# Recognition of an Arthrobacter Hpt domain by an antibody Fv

The target was an Hpt domain-containing protein from Arthrobacter.

Target sequence: MTRRCPPLMSLGQLHDLEDSLGGETEACKGFVSNFVDMWTGRFQRLSTAIRTEDLDGAMDAALSLCAASHMVGAKRLEQCAEELIGMLRTGCLQQASMALPSMGRCGRETVHRLVEDYVMRA

Starting Fv, numbered sequentially along each chain: VH: EVQLLESGGGLVQPGGSLRLSCAASGITYSKIFVEYWVRQAPGKGLEWIGSIYSFDPEATYYADSAKGRFTISRDNSKNTLYLQMNSLRAEDTAVYYCARLERYGNELSPLWGQGTLVTVSS VL: DIQMTQSPSSLSASVGDRVTITCQASESISDNRVAWYQQKPGKAPKLLIYRASTLQSGVPSRFSGSGSGTDFTLTISSLQPEDFATYYCQQFRFFSSSGNTFGGGTKVEIK

Structure prediction before any mutation:
Amino acid sequence: MTRRCPPLMSLGQLHDLEDSLGGETEACKGFVSNFVDMWTGRFQRLSTAIRTEDLDGAMDAALSLCAASHMVGAKRLEQCAEELIGMLRTGCLQQASMALPSMGRCGRETVHRLVEDYVMRA
Amino acid sequence: EVQLLESGGGLVQPGGSLRLSCAASGITYSKIFVEYWVRQAPGKGLEWIGSIYSFDPEATYYADSAKGRFTISRDNSKNTLYLQMNSLRAEDTAVYYCARLERYGNELSPLWGQGTLVTVSS
Amino acid sequence: DIQMTQSPSSLSASVGDRVTITCQASESISDNRVAWYQQKPGKAPKLLIYRASTLQSGVPSRFSGSGSGTDFTLTISSLQPEDFATYYCQQFRFFSSSGNTFGGGTKVEIK
């Protein structure tokens, strides 16, 4: 059976985040801006932990990324993180390492879309 | 308020190289911004040269007239934008402006430097 | 690259006149990401209008913008002596080598 590929971002989840911040659009754009700014560092920490076979560090980084992706409506990146978490739980570090390039491209595309369609949209 | 100041302009011979700097000073609200170079030949209009995104060092884009000869980079620790110009030609003679587009609250805050003159002449 | 064809290249008008400047893009501009700038001699350009029709803070209300798709217009409803300048349109496209291109400019001279 073929699953639908999730969208890169969800405006509905961004509206949910706005609501949880008291309806403050400015605060929500600030929160999403922090996610965008932190992406490269988060991905580097995850990649380093996998490369150095630090399974606990890799799991912590993947869980943090998954939660952050969910909060900002980064649906496709969230799915990538969930799949990676599954690989880490079974100790499949080589498989997880092979998934990193695709995840990196997804994350880069995600932060570009968040900037263009939300953070920098008046 | 952020202020932009270009430097590094001057007289250079055809085929030569020159590096322009754009130092940003003052308070900024966001780490998410686009910086770009625009030039204006004497008596002519504005020409976009290229852009760089603050959060993604690989997100650099160039006009056809600049590709292969010019390189945009940024040092975030110095809050400074650079334009490396190689293989300069007479038609590169212009005032070079740096500009920054950043979100300030719910408004976009377009900032321009004062410009630096580059003259390419024998 | 996206080409922005701006017309007229120059015009002469009297104080109080309505002035209209047009800009045509070689392909459709998504989300109306077109800006208008005013530039006076020896100065950097100043943003007047962004997203085709939104007036920048601090810009007099006599300036307005309109348009969508490929056709965009800057209007000065009642020309003032301080409006002597050259005006540029600019398309803005994120994450693209067609990312920012300017029109050729319109020089406005006061009679």
């Amino acid at each position: 059976m073929t699953r639908r590929c999730p969208p890169l971002m969800s405006l509905g989840q961004l509206h949910d985040l706005e609501d949880s911040l008291g309806g403050e659009t400015e605060a929500c754009k600030g929160f999403v801006s922090n996610f965008v700014d932190m992406w490269t560092g988060r991905f580097q920490r995850l990649s380093t932990a996998i490369r150095t076979e630090d399974l606990d560090g890799a799991m912590d980084a993947a869980l943090s990324l998954c939660a952050a992706s969910h909060m900002v409506g980064a649906k496709r990146l969230e799915q990538c993180a969930e799949e990676l978490i599954g690989m880490l739980r079974t100790g499949c570090l080589q498989q997880a390492s092979m998934a990193l390039p695709s995840m990196g491209r997804c994350g880069r595309e995600t932060v570009h879309r968040l900037v263009e369609d939300y953070v920098m949209r008046a | 308020e952020v202020q932009l100041l270009e430097s590094g302009g001057g007289l250079v011979q055809p085929g030569g190289s020159l590096r322009l700097s754009c130092a940003a000073s003052g308070i900024t609200y966001s780490k998410i911004f686009v910086e770009y170079w625009v030039r204006q030949a004497p008596g002519k209009g504005l020409e976009w040269i290229g852009s760089i995104y603050s959060f993604d060092p690989e997100a650099t884009y160039y006009a056809d007239s600049a590709k292969g000869r010019f390189t945009i980079s940024r040092d975030n620790s110095k809050n400074t934008l650079y334009l490396q110009m190689n293989s300069l030609r007479a038609e590169d003679t212009a005032v070079y402006y740096c500009a920054r587009l950043e979100r300030y609250g719910n408004e976009l805050s377009p900032l321009w430097g004062q410009g630096t003159l580059v003259t390419v002449s024998s | 690259d996206i080409q922005m064809t701006q017309s007229p290249s120059s015009l002469s008008a009297s104080v109080g006149d309505r002035v209209t400047i047009t800009c045509q893009a070689s392909e459709s501009i998504s989300d109306n990401r077109v800006a208008w700038y005013q530039q006076k001699p020896g100065k950097a350009p100043k943003l007047l209008i962004y997203r085709a029709s939104t007036l920048q803070s601090g810009v007099p209300s006599r300036f307005s913008g309109s348009g969508s798709g490929t056709d965009f217009t800057l209007t000065i409803s009642s020309l003032q002596p301080e409006d002597f300048a050259t005006y540029y349109c600019q398309q803005f496209r994120f994450f693209s080598s067609s990312g920012n291109t300017f029109g050729g400019g319109t020089k406005v001279e006061i009679k």

All structures and binding effects were computed rather than measured.

## CDR-H3 and its partners

Once VH G105->F/N106->L/L108->I/VL D31->Y was introduced, the predicted interaction with the target was severely undermined. In the starting design, VL D31 formed a salt bridge with target R121, VH L108 lay against target M120, and VH G105 and N106 grazed target E26. The candidate could not be placed reliably, so the lost charge and added bulk were only possible causes.

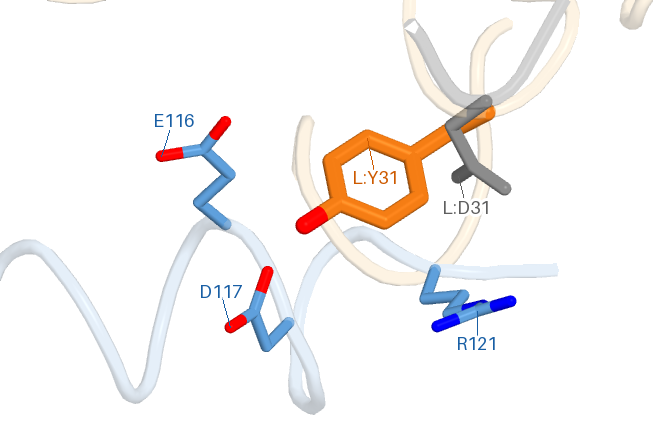
VL D31->Y, overlaid on the earlier pose near target E116, D117 and R121, with the old side chain gray, the new one orange and target residues blue. These views use one predicted model apiece and draw its polar contacts as dashes; the description keeps to bonds found in a majority of the models.

When the starting design was given VH F55->M/R103->W, it was expected to bind far less strongly. VH F55 had rested on target V36, V111, H112 and V115, while VH R103 paired with target E26 and hydrogen-bonded to the backbone of target V119. Methionine lacks the ring and tryptophan the charge, but no dependable pose emerged to show which mattered.

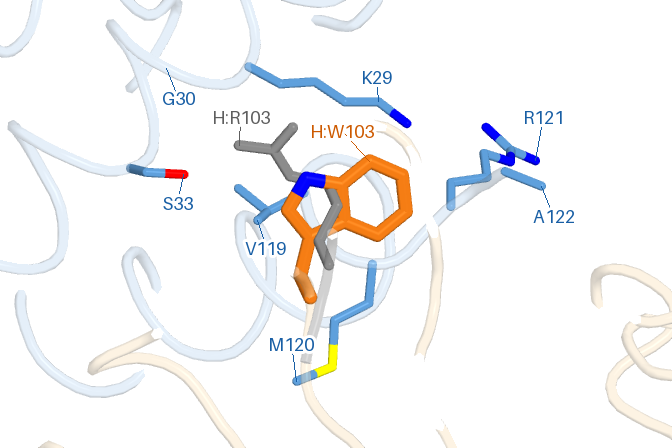
VH R103->W among target K29, S33, V119 and M120.

## Around target M120

With VH G105->K/VL F94->Y, the binder appeared in the model to bind more tightly, and this candidate became the incumbent. VL Y94 kept the ring's contacts with target E116 and M120 and added a hydrogen bond to the M120 backbone. VH K105 only brushed target E26, as glycine had, although neighbouring VH N106 gained a backbone hydrogen bond to it. Either mutation could have supplied the benefit.

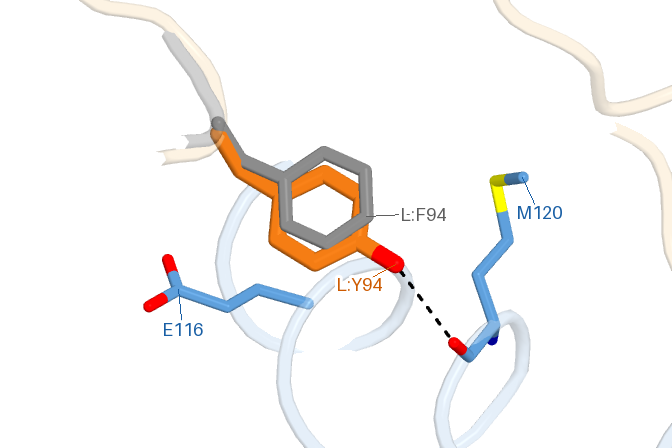
VL F94->Y beside target E116 and M120.

Given VL Y94->L, predicted binding dropped sharply. Leucine still reached target M120 but lost the backbone hydrogen bond and the contact with target E116, and VL R33 lost its salt bridge to E116 too. The broad aromatic ring probably spanned the two target residues in a way the shorter, branched side chain could not.

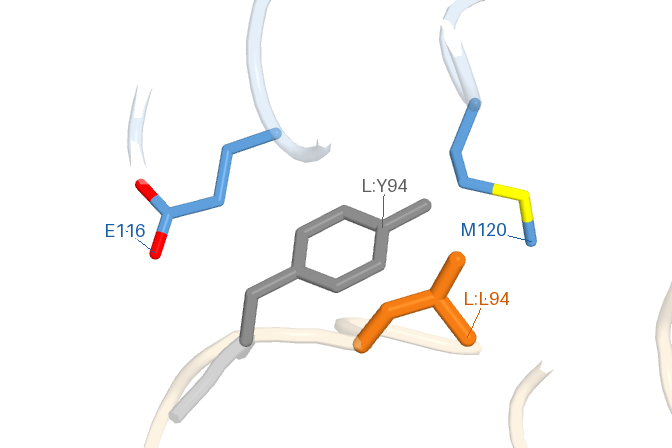
VL Y94->L beside target E116 and M120.

VH F33->Y was expected to leave the complex essentially unchanged. Either ring at this CDR-H1 position made only glancing contact with target M120, and the hydroxyl found no target partner. The incumbent stayed.

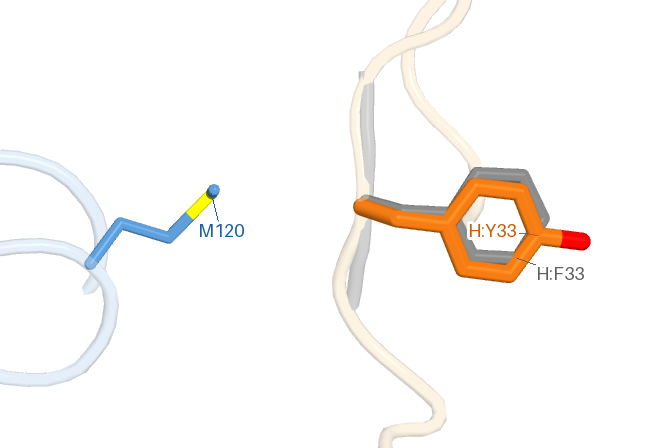
VH F33->Y near target M120.

## CDR-H2 and target R108

Once VH A59->D was made, the predicted interaction was strengthened, giving a new incumbent. Alanine had scarcely reached target R108 and H112. Aspartate formed a salt bridge with the first and lay against the second, taking over a hydrogen bond to it from VH D56. VH Y61 also gained a hydrogen bond to target R108, and VH K31 one to target N34. A short acidic side chain seemed well matched to this basic, hydrogen-bonding spot.

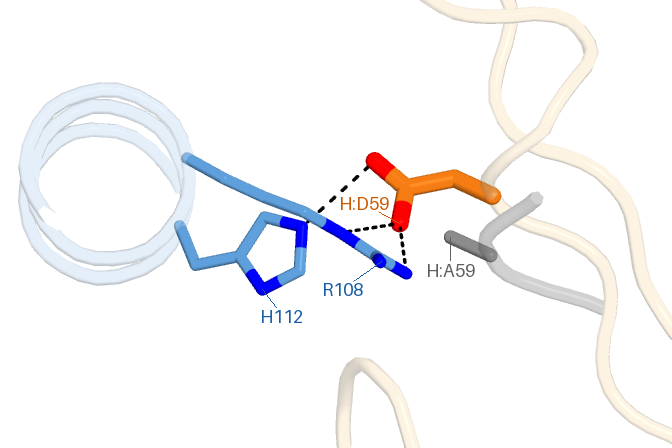
VH A59->D beside target R108 and H112.

## The CDR3 loops along the target's C-terminal end

When the incumbent was given VH E107->D/VL F95->Y, it was expected to bind much less strongly. VH E107 had been marginal, near target A122, whereas VL F95 sat on target H112 and V115. A hydroxyl might have been hard to accommodate there, but the candidate had no trustworthy pose and the two conservative mutations could not be separated.

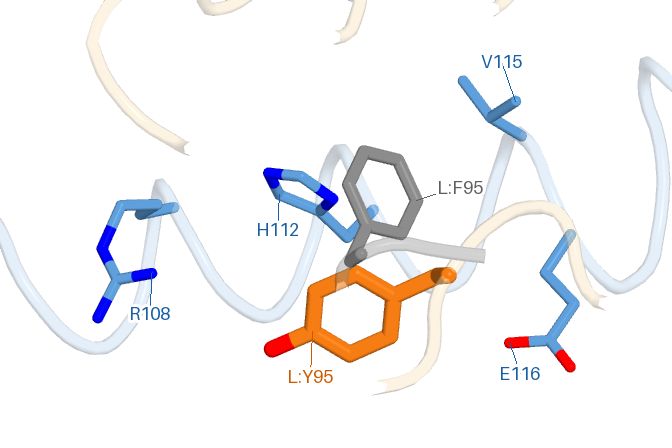
VL F95->Y near target H112, V115 and E116.

With VH N106->R/VL Y94->F, the modelled binder appeared to hold the target far less tightly. Arginine lay against target E26 without forming a salt bridge, and gave up asparagine's backbone hydrogen bond to E26 and its contact with target A122. The restored VL F94 still covered target E116 and M120, but VH F55 and D59 no longer rested on target H112, and VL D31 came close to the likewise negative target D117. The loss could not be assigned to either mutation.

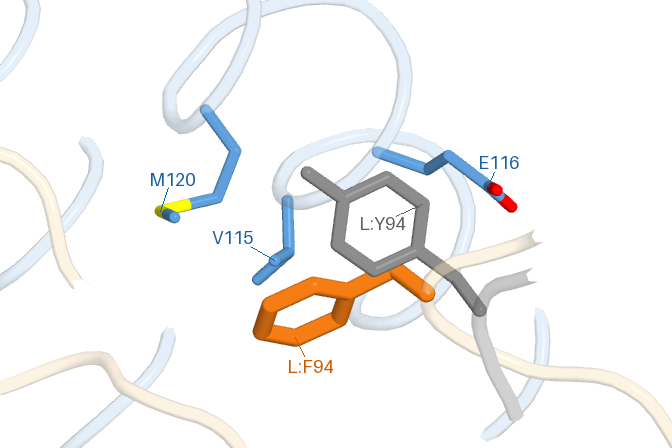
VL Y94->F beside target V115, E116 and M120.

Given VH L108->F/VL F95->D, computed binding fell steeply. VH F108 extended leucine's contact with target A122 to M120 and R121, but VL D95 made no lasting contact where phenylalanine had covered target H112 and V115. VL Y94 also left target M120. Replacing a ring with a carboxylate beside a nonpolar surface was a plausible cause, although the larger VH residue may have contributed.

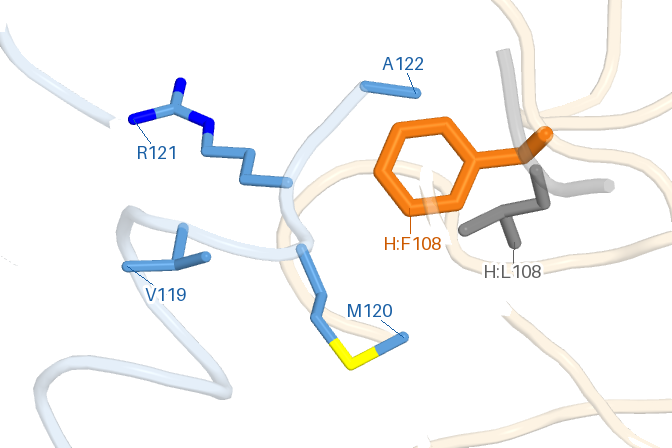
VH L108->F near target V119, M120, R121 and A122.

## The patch around target V115

VH F55->I/E102->M was expected to weaken the complex greatly. Isoleucine abandoned the ring's contacts with target V36, H112 and V115 and met target D37 instead, while VH K31 lost its hold on target N34 and D37. Position VH 102 stayed at the fringe of target M120, which made the missing ring the likelier explanation.

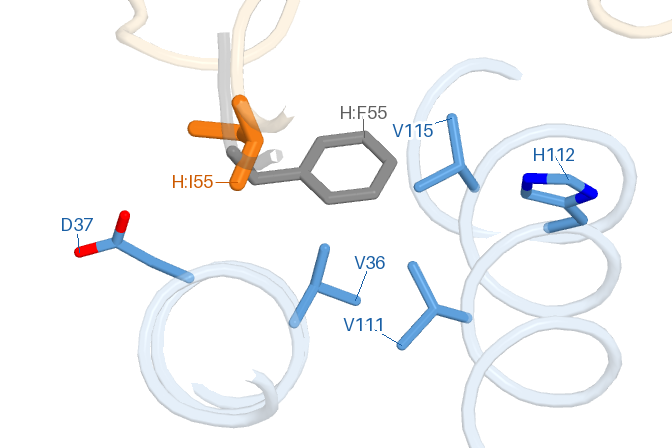
VH F55->I among target V36, D37, H112 and V115.

Once VL R33->S/F95->V was introduced, the predicted interaction was badly undermined. Serine could not reproduce the salt bridge from VL R33 to target E116, and valine offered much less surface for target H112 and V115. The model found no convincing placement, leaving each mutation's share unknown.

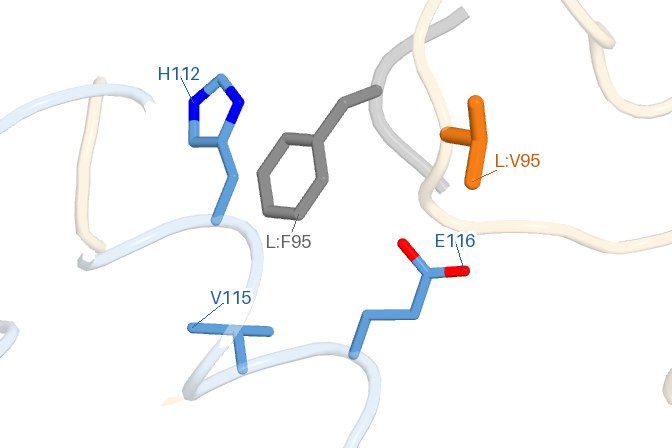
VL F95->V, overlaid on the earlier pose near target H112, V115 and E116.

When the incumbent was given VH F55->L alone, it was expected to bind far less strongly. Leucine kept target V36 and touched D37, but reached neither H112 nor V115. VH K31 traded its hydrogen bond with target N34 for a salt bridge with D37, evidently without making up the loss. Hydrophobicity alone seemed insufficient: bridging the two target helices probably required the ring's length and flat face.

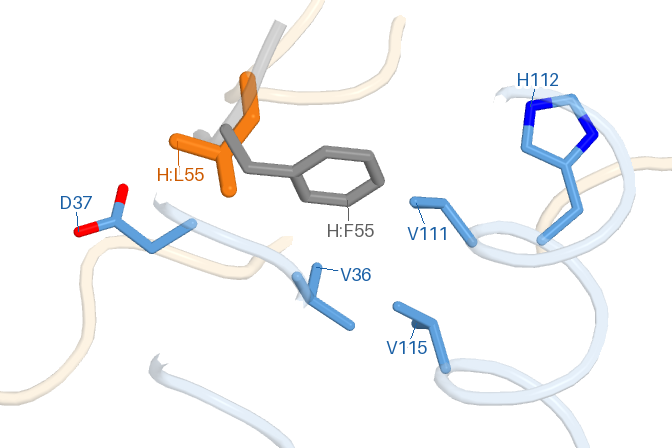
VH F55->L among target V36, D37, H112 and V115.

## The rim near target E26 and M120

With VH F33->Y/N106->D/P110->A/VL N100->F, the binder appeared in the model to bind more tightly, and the candidate replaced the incumbent. VH Y33 skimmed target M120, VH D106 had looser contact with target E26 and A122 than asparagine had, and neither VH A110 nor VL F100 engaged the target steadily. Elsewhere, VH K105 gained a backbone hydrogen bond to target E26, VL D31 settled against target R121, and VL R33 bonded to the target E116 backbone, while some contact with target H112 was lost. The mutated residues' own contacts did not explain the gain, which may have come from altered loop shape.

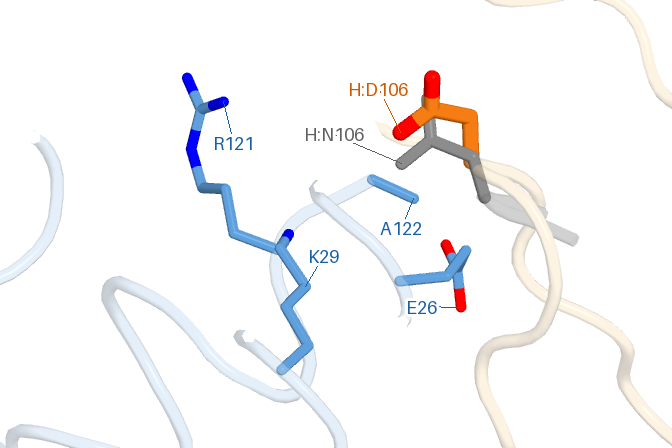
VH N106->D near target E26, K29, R121 and A122.

Given VH E102->I, predicted binding stayed about level. Both side chains only grazed target M120, and VL D31 lost some contact with target R121. This tolerance suggested that the earlier loss with VH F55->I/E102->M arose mainly at position 55. The incumbent was retained.

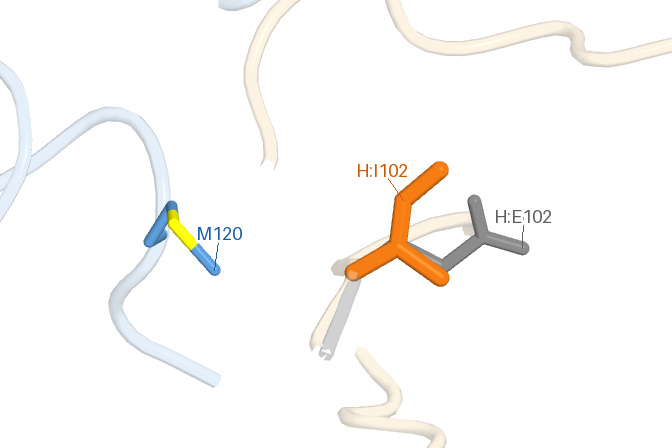
VH E102->I near target M120.

## What the target wants

The best design overall carried VH F33->Y/A59->D/G105->K/N106->D/P110->A/VL F94->Y/N100->F. It was predicted to bind far better than the starting Fv, with a confidently modelled interface.

Final sequence: VH: EVQLLESGGGLVQPGGSLRLSCAASGITYSKIYVEYWVRQAPGKGLEWIGSIYSFDPEDTYYADSAKGRFTISRDNSKNTLYLQMNSLRAEDTAVYYCARLERYKDELSALWGQGTLVTVSS VL: DIQMTQSPSSLSASVGDRVTITCQASESISDNRVAWYQQKPGKAPKLLIYRASTLQSGVPSRFSGSGSGTDFTLTISSLQPEDFATYYCQQFRYFSSSGFTFGGGTKVEIK

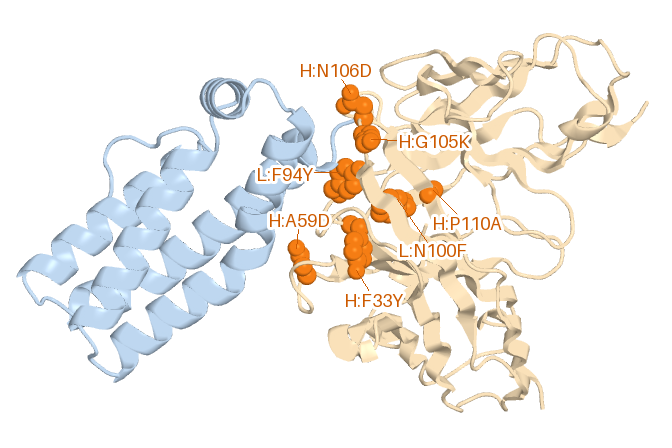
The final complex, with the target pale blue, the binder pale orange and side chains that differ from the start as orange spheres.

The predictions favored a nonpolar centre with aromatic side chains: VH F55 on target V36 and V115, VL F95 on target H112 and V115, and VL Y94 across target E116 and M120. VH I32, L101 and L108 supplied aliphatic contacts alongside them.

Around that centre, they favored complementary charges. The clearest case was aspartate at VH 59, facing target R108 and H112. The best design also paired VH R103 with target E26, VL D31 with target R121, and VL R33 with target D117, although none of those three binder residues was tested alone.

The changes to avoid were those that removed a central ring, since leucine at either VH 55 or VL 94 was enough for a large predicted loss. Every candidate altering VL F95 also fared much worse, even with tyrosine, though always alongside another mutation. At the periphery, tyrosine at VH 33 and isoleucine at VH 102 were tolerated but brought no predicted benefit on their own.